# Shaping a nanobody against a DUF2605 protein

The target is a DUF2605 domain-containing protein from an unclassified Leptolyngbya.

Target sequence: MAVMFFPEPSNVPEQPLVQTILEPLLDNFQYWFNEATVLLTAPESNCLDVDNRRTLIERIRVAEKEVATVRVLLAATDGQAGIEPLMVRDWHHLVAQYWQVARQVRQTNYSIQPGDDST

Starting nanobody, numbered sequentially: QVQLVESGGGSVQAGGSLRLSCAASGSTSSINAMAWFRQAPGKGREGVAVIQFDIYYADAVKGRFTISQDNAKNTLYLQMNSLKPEDTAMYYCAAAFLFLRPADVFKPELYQYWGQGTQVTVSS

Here is the predicted structure of the unmutated complex.
């Protein structure tokens, strides 16, 4: 689900445009992957199924390494390094999945009160 | 390609209410943030309310305005209550494909799609 459509298939002179679009994209994904790691390793996430939480944490950590790798390659190649659209699509789905899980954790923790007399 | 069309603007007396709507069409499944911005005469475009993972409000409208969206996820609303003359502005619907950091949600330069705006005028 990459939204960075380039209407022209020419690389001359496209390097500044790639850096302009790709750097904010990487920053945004890094932010949300950091947020996901914090939540999924915190006690608040103990309400989640153990296997599902573990799988999501592992997927996030792999994605963080992928972002870091792309960032290093982009810097080393003066913006010549490409990024696979499927990778960005996978990152996008991963953040969306994290948001769904984070809403569940938030709702569960805010709904739990001492002396709850559930029926 | 996303198209945004606002409606519901108009003139109202101070203390009144209006409900703005923004119909989104096109590739809407790729939208991750939707927002209302406004521009008063002599001012820049400022954020009013944003819905993404969380909902965010400008301090000036907290408690008076409510952002929401349809379950179909193609229509964004802004319920504006207790309107003041200071709320007079052109109101714009905006959408972003990026997952915005909370510090960035009111930055208009990070939104890729914009409606043409709907005028809200609040008289004393």
């Amino acid at each position: 689900m990459a939204v960075m459509f380039f209407p022209e298939p020419s690389n001359v002179p496209e390097q500044p445009l790639v850096q302009t679009i790709l750097e904010p994209l990487l920053d945004n994904f890094q932010y949300w992957f950091n947020e996901a790691t914090v939540l999924l390793t915190a006690p608040e996430s103990n309400c989640l199924d153990v296997d599902n939480r573990r799988t999501l944490i592992e997927r996030i950590r792999v994605a963080e390494k992928e972002v870091a790798t792309v960032r290093v390659l982009l810097a080393a190649t003066d913006g010549q390094a490409g990024i696979e659209p499927l990778m960005v699509r996978d990152w996008h789905h991963l953040v969306a999945q994290y948001w769904q899980v984070a809403r569940q954790v938030r709702q569960t923790n805010y709904s739990i009160q001492p002396g709850d007399d559930s029926t | 390609q996303v198209q945004l069309v606002e409606s519901g603007g108009g003139s109202v007396q101070a203390g009144g209410s209006l409900r703005l709507s923004c119909a989104a069409s096109g590739s809407t499944s790729s939208i991750n943030a939707m927002a209302w911005f406004r521009q008063a005469p002599g001012k820049g475009r400022e954020g009013v309310a944003v819905i993404q993972f969380d909902i965010y409000y400008a301090d000036a409208v907290k408690g008076r305005f409510t952002i929401s969206q349809d379950n179909a996820k193609n229509t964004l609303y802004l319920q504006m209550n207790s309107l003041k003359p200071e709320d007079t502005a052109m109101y714009y619907c905006a959408a972003a494909f990026l997952f915005l950091r909370p510090a960035d949600v009111f930055k208009p330069e990070l939104y890729q799609y914009w409606g043409q705006g709907t005028q809200v005028t609040v008289s004393s």

None of these binders has been made or tested; all structures and binding effects are predictions.

## CDR1 and CDR2

The first mutant, S29->Y in CDR1, leaves the modelled interaction about unchanged. The pose shifts, but neither serine nor tyrosine makes a lasting contact with the target. The starting nanobody remains the reference, the best design so far, on which each new mutation is made.

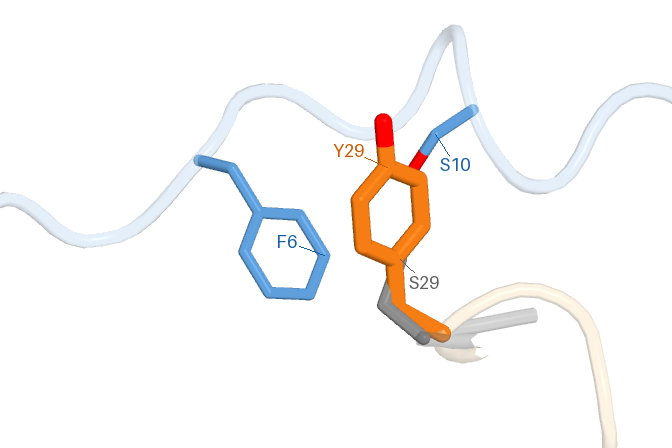
S29->Y with target F6 and S10, the old binder overlaid on the new pose (old side chain gray, new orange, target residues blue). These views use one predicted model apiece and draw its polar contacts as dashes; some don't hold up in repeat predictions, and the text doesn't count them.

With Q52->G in CDR2, the modelled interaction gets stronger, and this mutant becomes the reference. Glycine gives up glutamine's packing against target W99 but keeps the backbone hydrogen bond to target R103. As the pose shifts, binder F53 trades packing on target R103 for target W32. Removing the side chain may let the loop settle more comfortably.

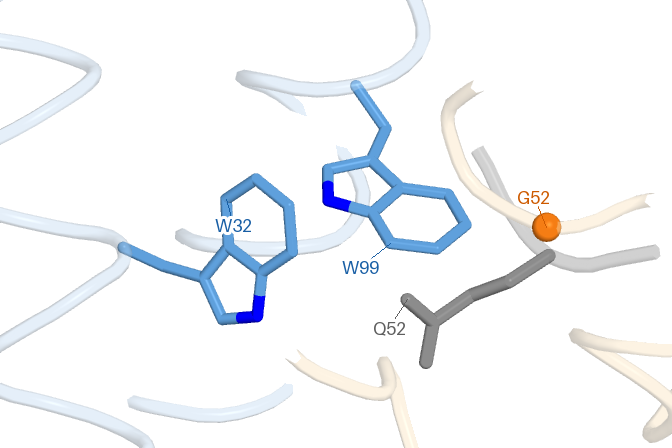
Q52->G beside target W32 and W99.

G52->E weakens the modelled interaction, so glycine stays. Glutamate lies against target W99 without the backbone bond to target R103. Despite gains elsewhere in the shifted pose, binder F53 and P102 both come off target W32. Since glutamine and glutamate both trail glycine, a long side chain here probably gets in the way.

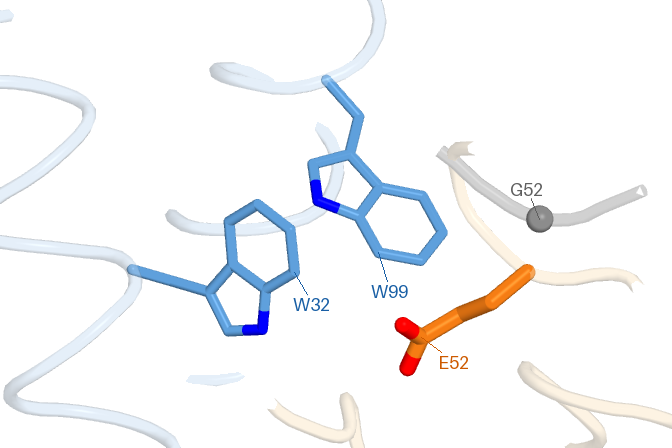
G52->E beside target W32 and W99.

## The loops around target N28 and W32

R101->K in CDR3 strengthens the modelled interaction and is carried forward. Like arginine, lysine rests against target N28 and Y31, but it adds packing on target D27 and a backbone hydrogen bond to N28. Binder D104 also gains a hydrogen bond to that asparagine. Lysine keeps the positive charge in a smaller tip, which may leave room for these bonds.

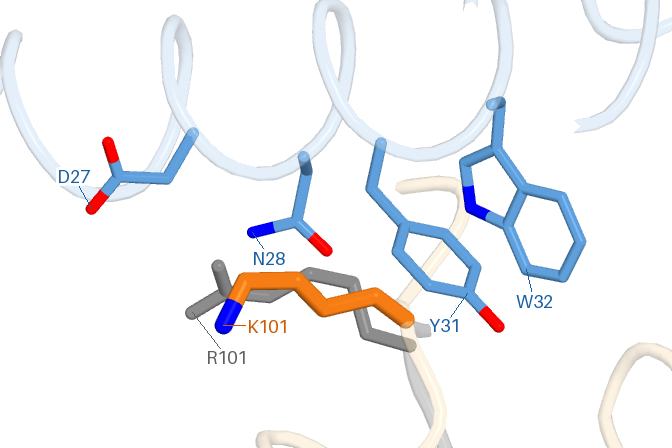
R101->K among target D27, N28, Y31 and W32.

Back in CDR2, F53->H makes the modelled interaction weaker. Histidine retains phenylalanine's contacts with target W32 and W99 but not A102. Binder L98 picks up target L25, yet binder G52 loses its bond to target R103 and binder D54 its salt bridge to target R106. The smaller, more polar ring seems to anchor the loop less well.

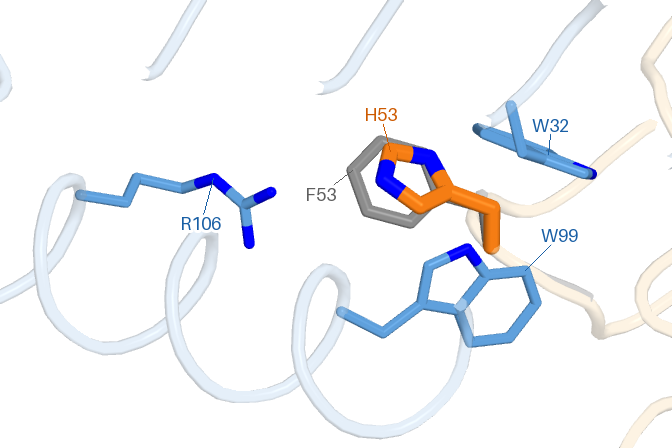
F53->H with target W32, W99 and R106, the old binder overlaid on the new pose.

The modelled interaction weakens with K101->V. In a shifted pose, valine meets target N28, Y31 and W32 but lacks lysine's contact with target D27 and backbone bond to N28. Binder F99 gains a backbone bond to target N28, while binder D104 loses its bond there and binder L110 leaves target P24. A short, branched, uncharged side chain apparently cannot support the same arrangement.

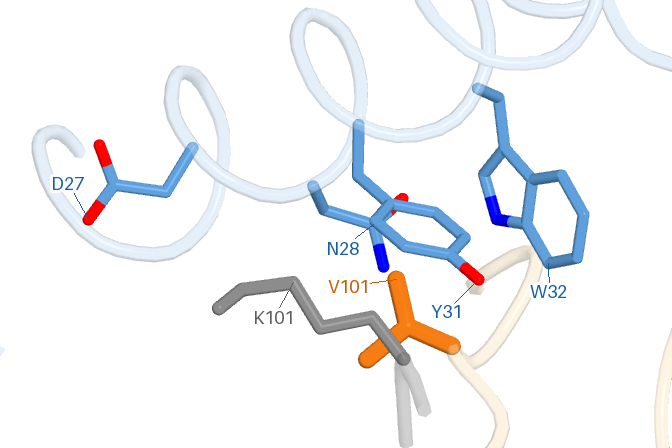
K101->V among target D27, N28, Y31 and W32.

Next door in CDR3, L100->A gives a much weaker modelled interaction. Leucine only grazes target N28, W32 and W99, and alanine still grazes the first two. The pose moves, however: binder K101 stops packing against target D27 and N28, and binder D104 loses its hydrogen bond. Leucine may therefore matter mainly by holding its neighbours in place.

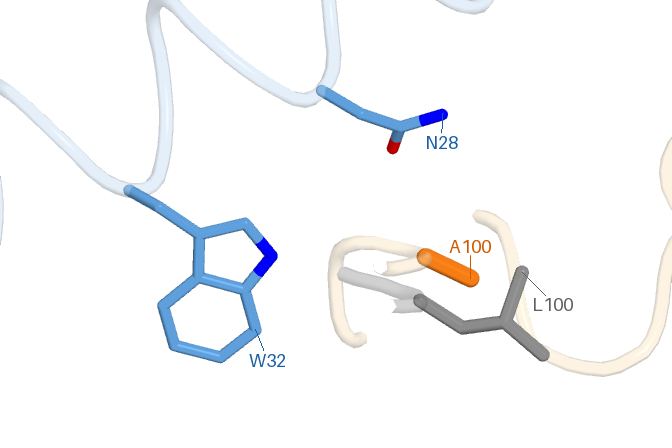
L100->A beside target N28 and W32.

Further along CDR3, D104->T weakens the modelled interaction. Aspartate hydrogen-bonds to target N28, whereas threonine only brushes it, and binder K101 again loses its packing on target D27 and N28. A carboxylate is a good acceptor for an asparagine amide, and threonine's hydroxyl may lack the reach.

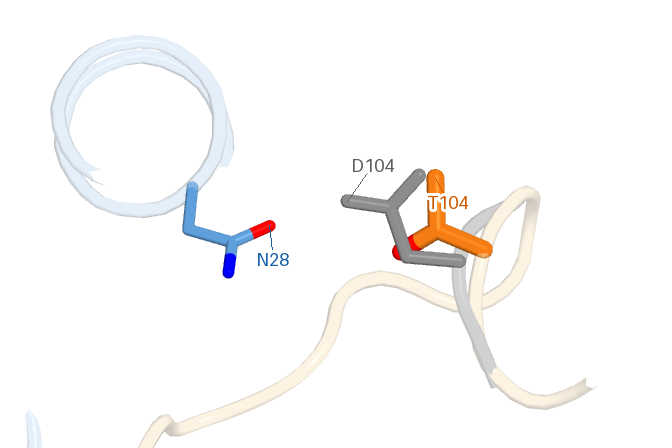
D104->T beside target N28.

L100->T yields a weaker modelled interaction. Threonine makes the same glancing contacts as leucine with target N28, W32 and W99, and binder K101 even gains packing on target W32 as the pose shifts. The contacts do not explain the loss.

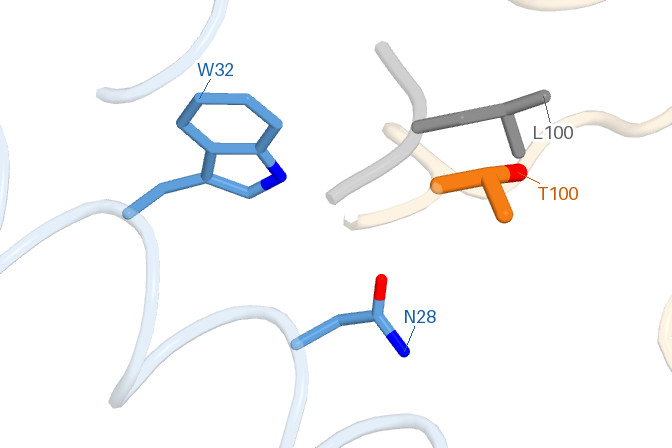
L100->T beside target N28 and W32.

After P102->S in CDR3, the modelled interaction is far weaker. Proline sits against target Y31 and W32, while serine finds no stable partner. The pose shifts and new contacts form elsewhere, but binder F53 leaves target W32, and binder K101 loses target D27 and its backbone bond to target N28. Proline probably both stiffens the loop and offers a nonpolar ring to the aromatic pair.

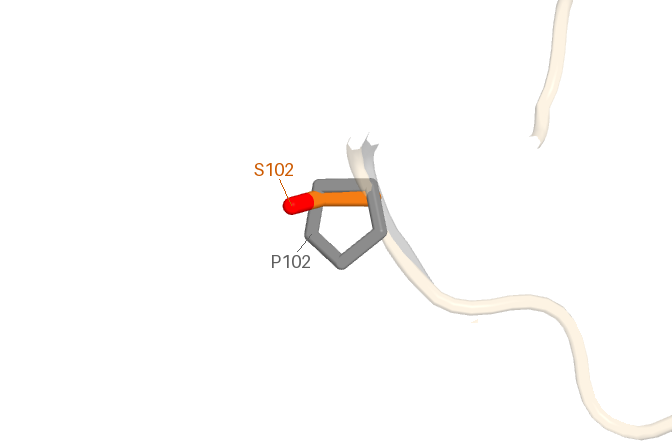
P102->S, the old binder overlaid on the new pose, with no target residue near enough to draw.

## The surface around target L25, H92 and W99

F97->N in CDR3 has little effect on the modelled interaction, and the reference still carries just Q52->G + R101->K. Both side chains merely skim target H92, although binder L98 gains packing on target L25. The ring appears dispensable here.

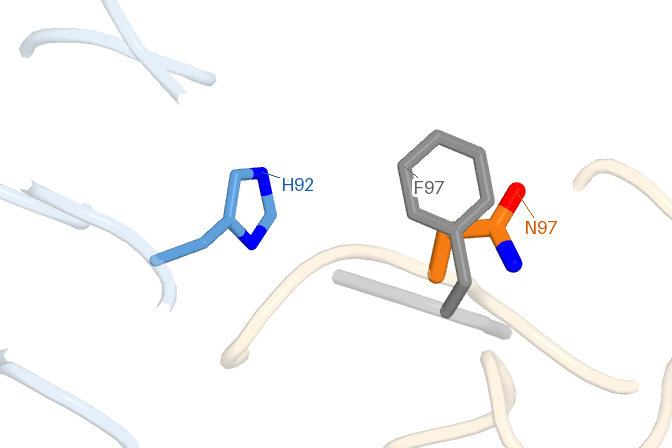
F97->N beside target H92.

The modelled interaction holds about level with the neighbouring L98->F, so leucine stays. In the reference it lightly touches target L25 and H92, whereas phenylalanine packs against L25. That closer contact brings no clear predicted benefit.

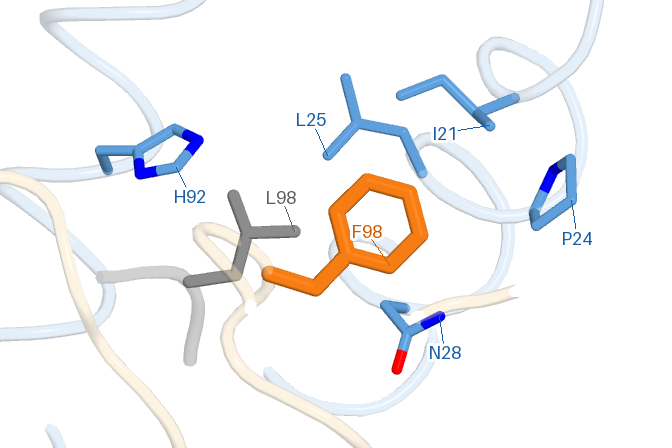
L98->F among target I21, P24, L25, N28 and H92.

F53->Y in CDR2 leaves the modelled interaction much as it is, and is not kept. Tyrosine preserves the packing on target W32, W99 and A102, and adds packing and a backbone hydrogen bond with target R103. Set beside histidine, this suggests that the six-membered ring matters and the hydroxyl is simply tolerated.

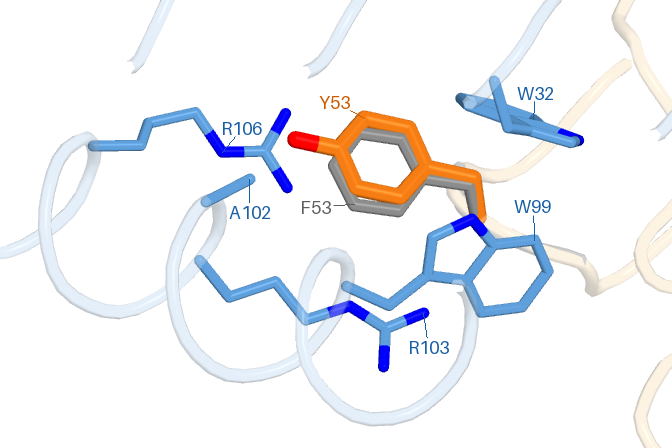
F53->Y with target W32, W99, A102, R103 and R106, the old binder overlaid on the new pose.

L100->Y sharply weakens the modelled interaction. Tyrosine skims target N28 and W32 but, unlike leucine, not W99. Binder F99 gains a backbone bond to target N28, yet binder K101 loses its packing there, binder D104 its hydrogen bond, and binder L110 its contact with target P24. With smaller, polar and aromatic replacements all behind leucine, the loop seems to need a medium-sized aliphatic side chain here.

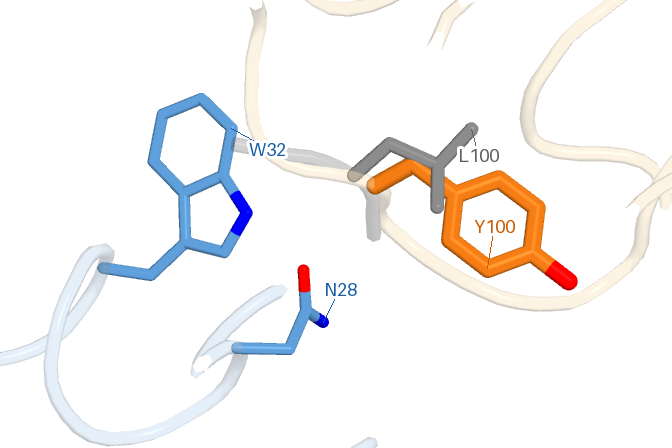
L100->Y beside target N28 and W32.

With F99->P in CDR3, the modelled interaction grows stronger, making this the new reference. Proline retains phenylalanine's packing on target V95 and W99 and its backbone bond to target W32. It exchanges target H92 and A96 for packing on target F29 and W32, and binder L98 settles against target L25. The compact ring may nest better among these aromatics while restraining the backbone.

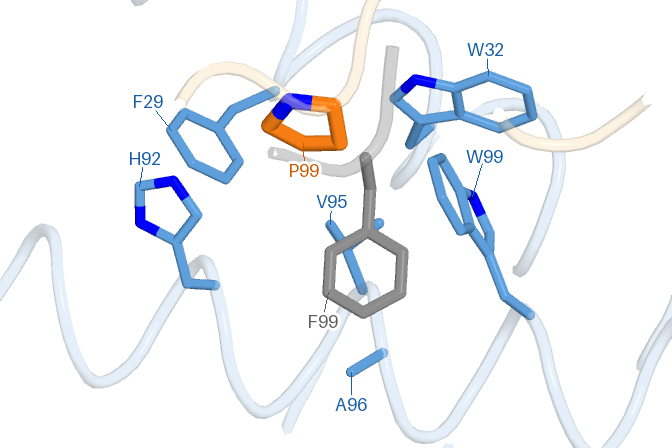
F99->P among target F29, W32, H92, V95, A96 and W99.

F97->Y makes no appreciable difference to the modelled interaction, so phenylalanine remains. Tyrosine turns a glancing touch on target H92 into packing and a hydrogen bond. One possibility is that this bond only repays the cost of taking its partners out of water.

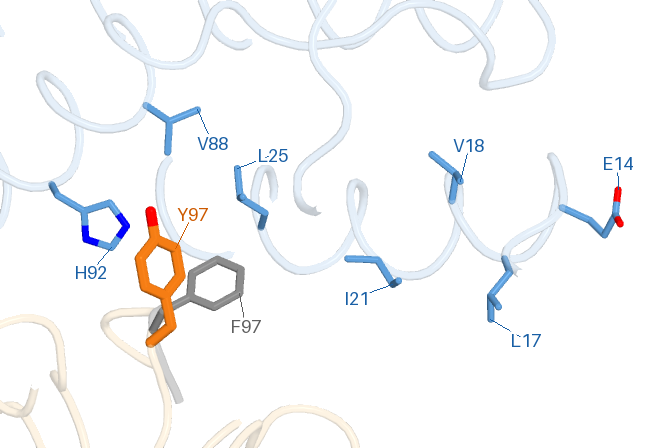
F97->Y among target E14, L17, V18, I21, L25, V88 and H92.

L98->Y leaves the modelled interaction weaker. In the current reference, leucine packs against target I21 and L25, while tyrosine keeps only L25. Its hydroxyl may suit this hydrophobic patch poorly. Phenylalanine is tolerated here, but that mutant lacks F99->P, so the comparison does not isolate the hydroxyl.

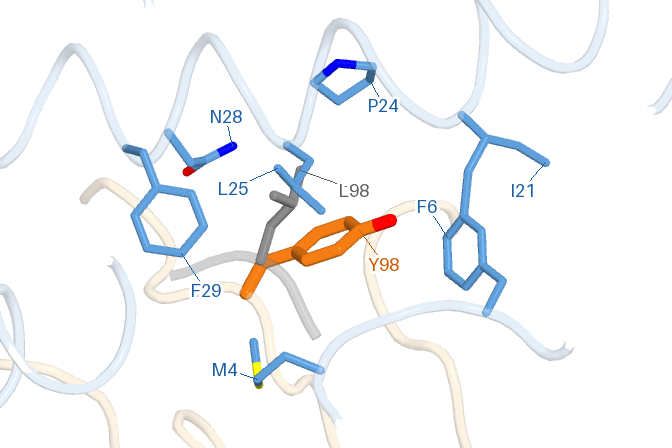
L98->Y among target M4, F6, I21, P24, L25, N28 and F29.

## The whole interface

The best design is Q52->G + F99->P + R101->K. Its modelled interaction is far stronger than that of the starting nanobody, and its interface is predicted with confidence.

Final sequence: QVQLVESGGGSVQAGGSLRLSCAASGSTSSINAMAWFRQAPGKGREGVAVIGFDIYYADAVKGRFTISQDNAKNTLYLQMNSLKPEDTAMYYCAAAFLPLKPADVFKPELYQYWGQGTQVTVSS

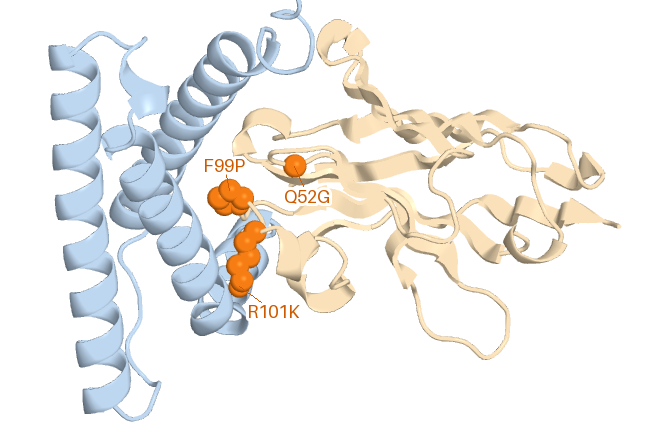
The final complex, with the target pale blue, the binder pale orange and the side chains changed from the start as orange spheres.

The predictions favor a binder that covers the target's helices with CDR2 and CDR3. In CDR2, that means glycine at 52, phenylalanine or tyrosine at 53 against target W32, W99 and A102, and D54 placed to pair with target R106. In CDR3, they favor prolines at 99 and 102 against the target's aromatic rings, leucine at 98 on target I21 and L25, and lysine at 101 with aspartate at 104, both hydrogen-bonded to target N28. Leucine is also preferred at binder position 100, despite its scant contact.

The predictions disfavor glutamine or glutamate at binder position 52, histidine at 53, tyrosine at 98, valine at 101 and threonine at 100 or 104. The heaviest predicted penalties come from alanine or tyrosine at 100 and serine at 102, which suggests that preserving the shape of CDR3 matters more than adding contacts.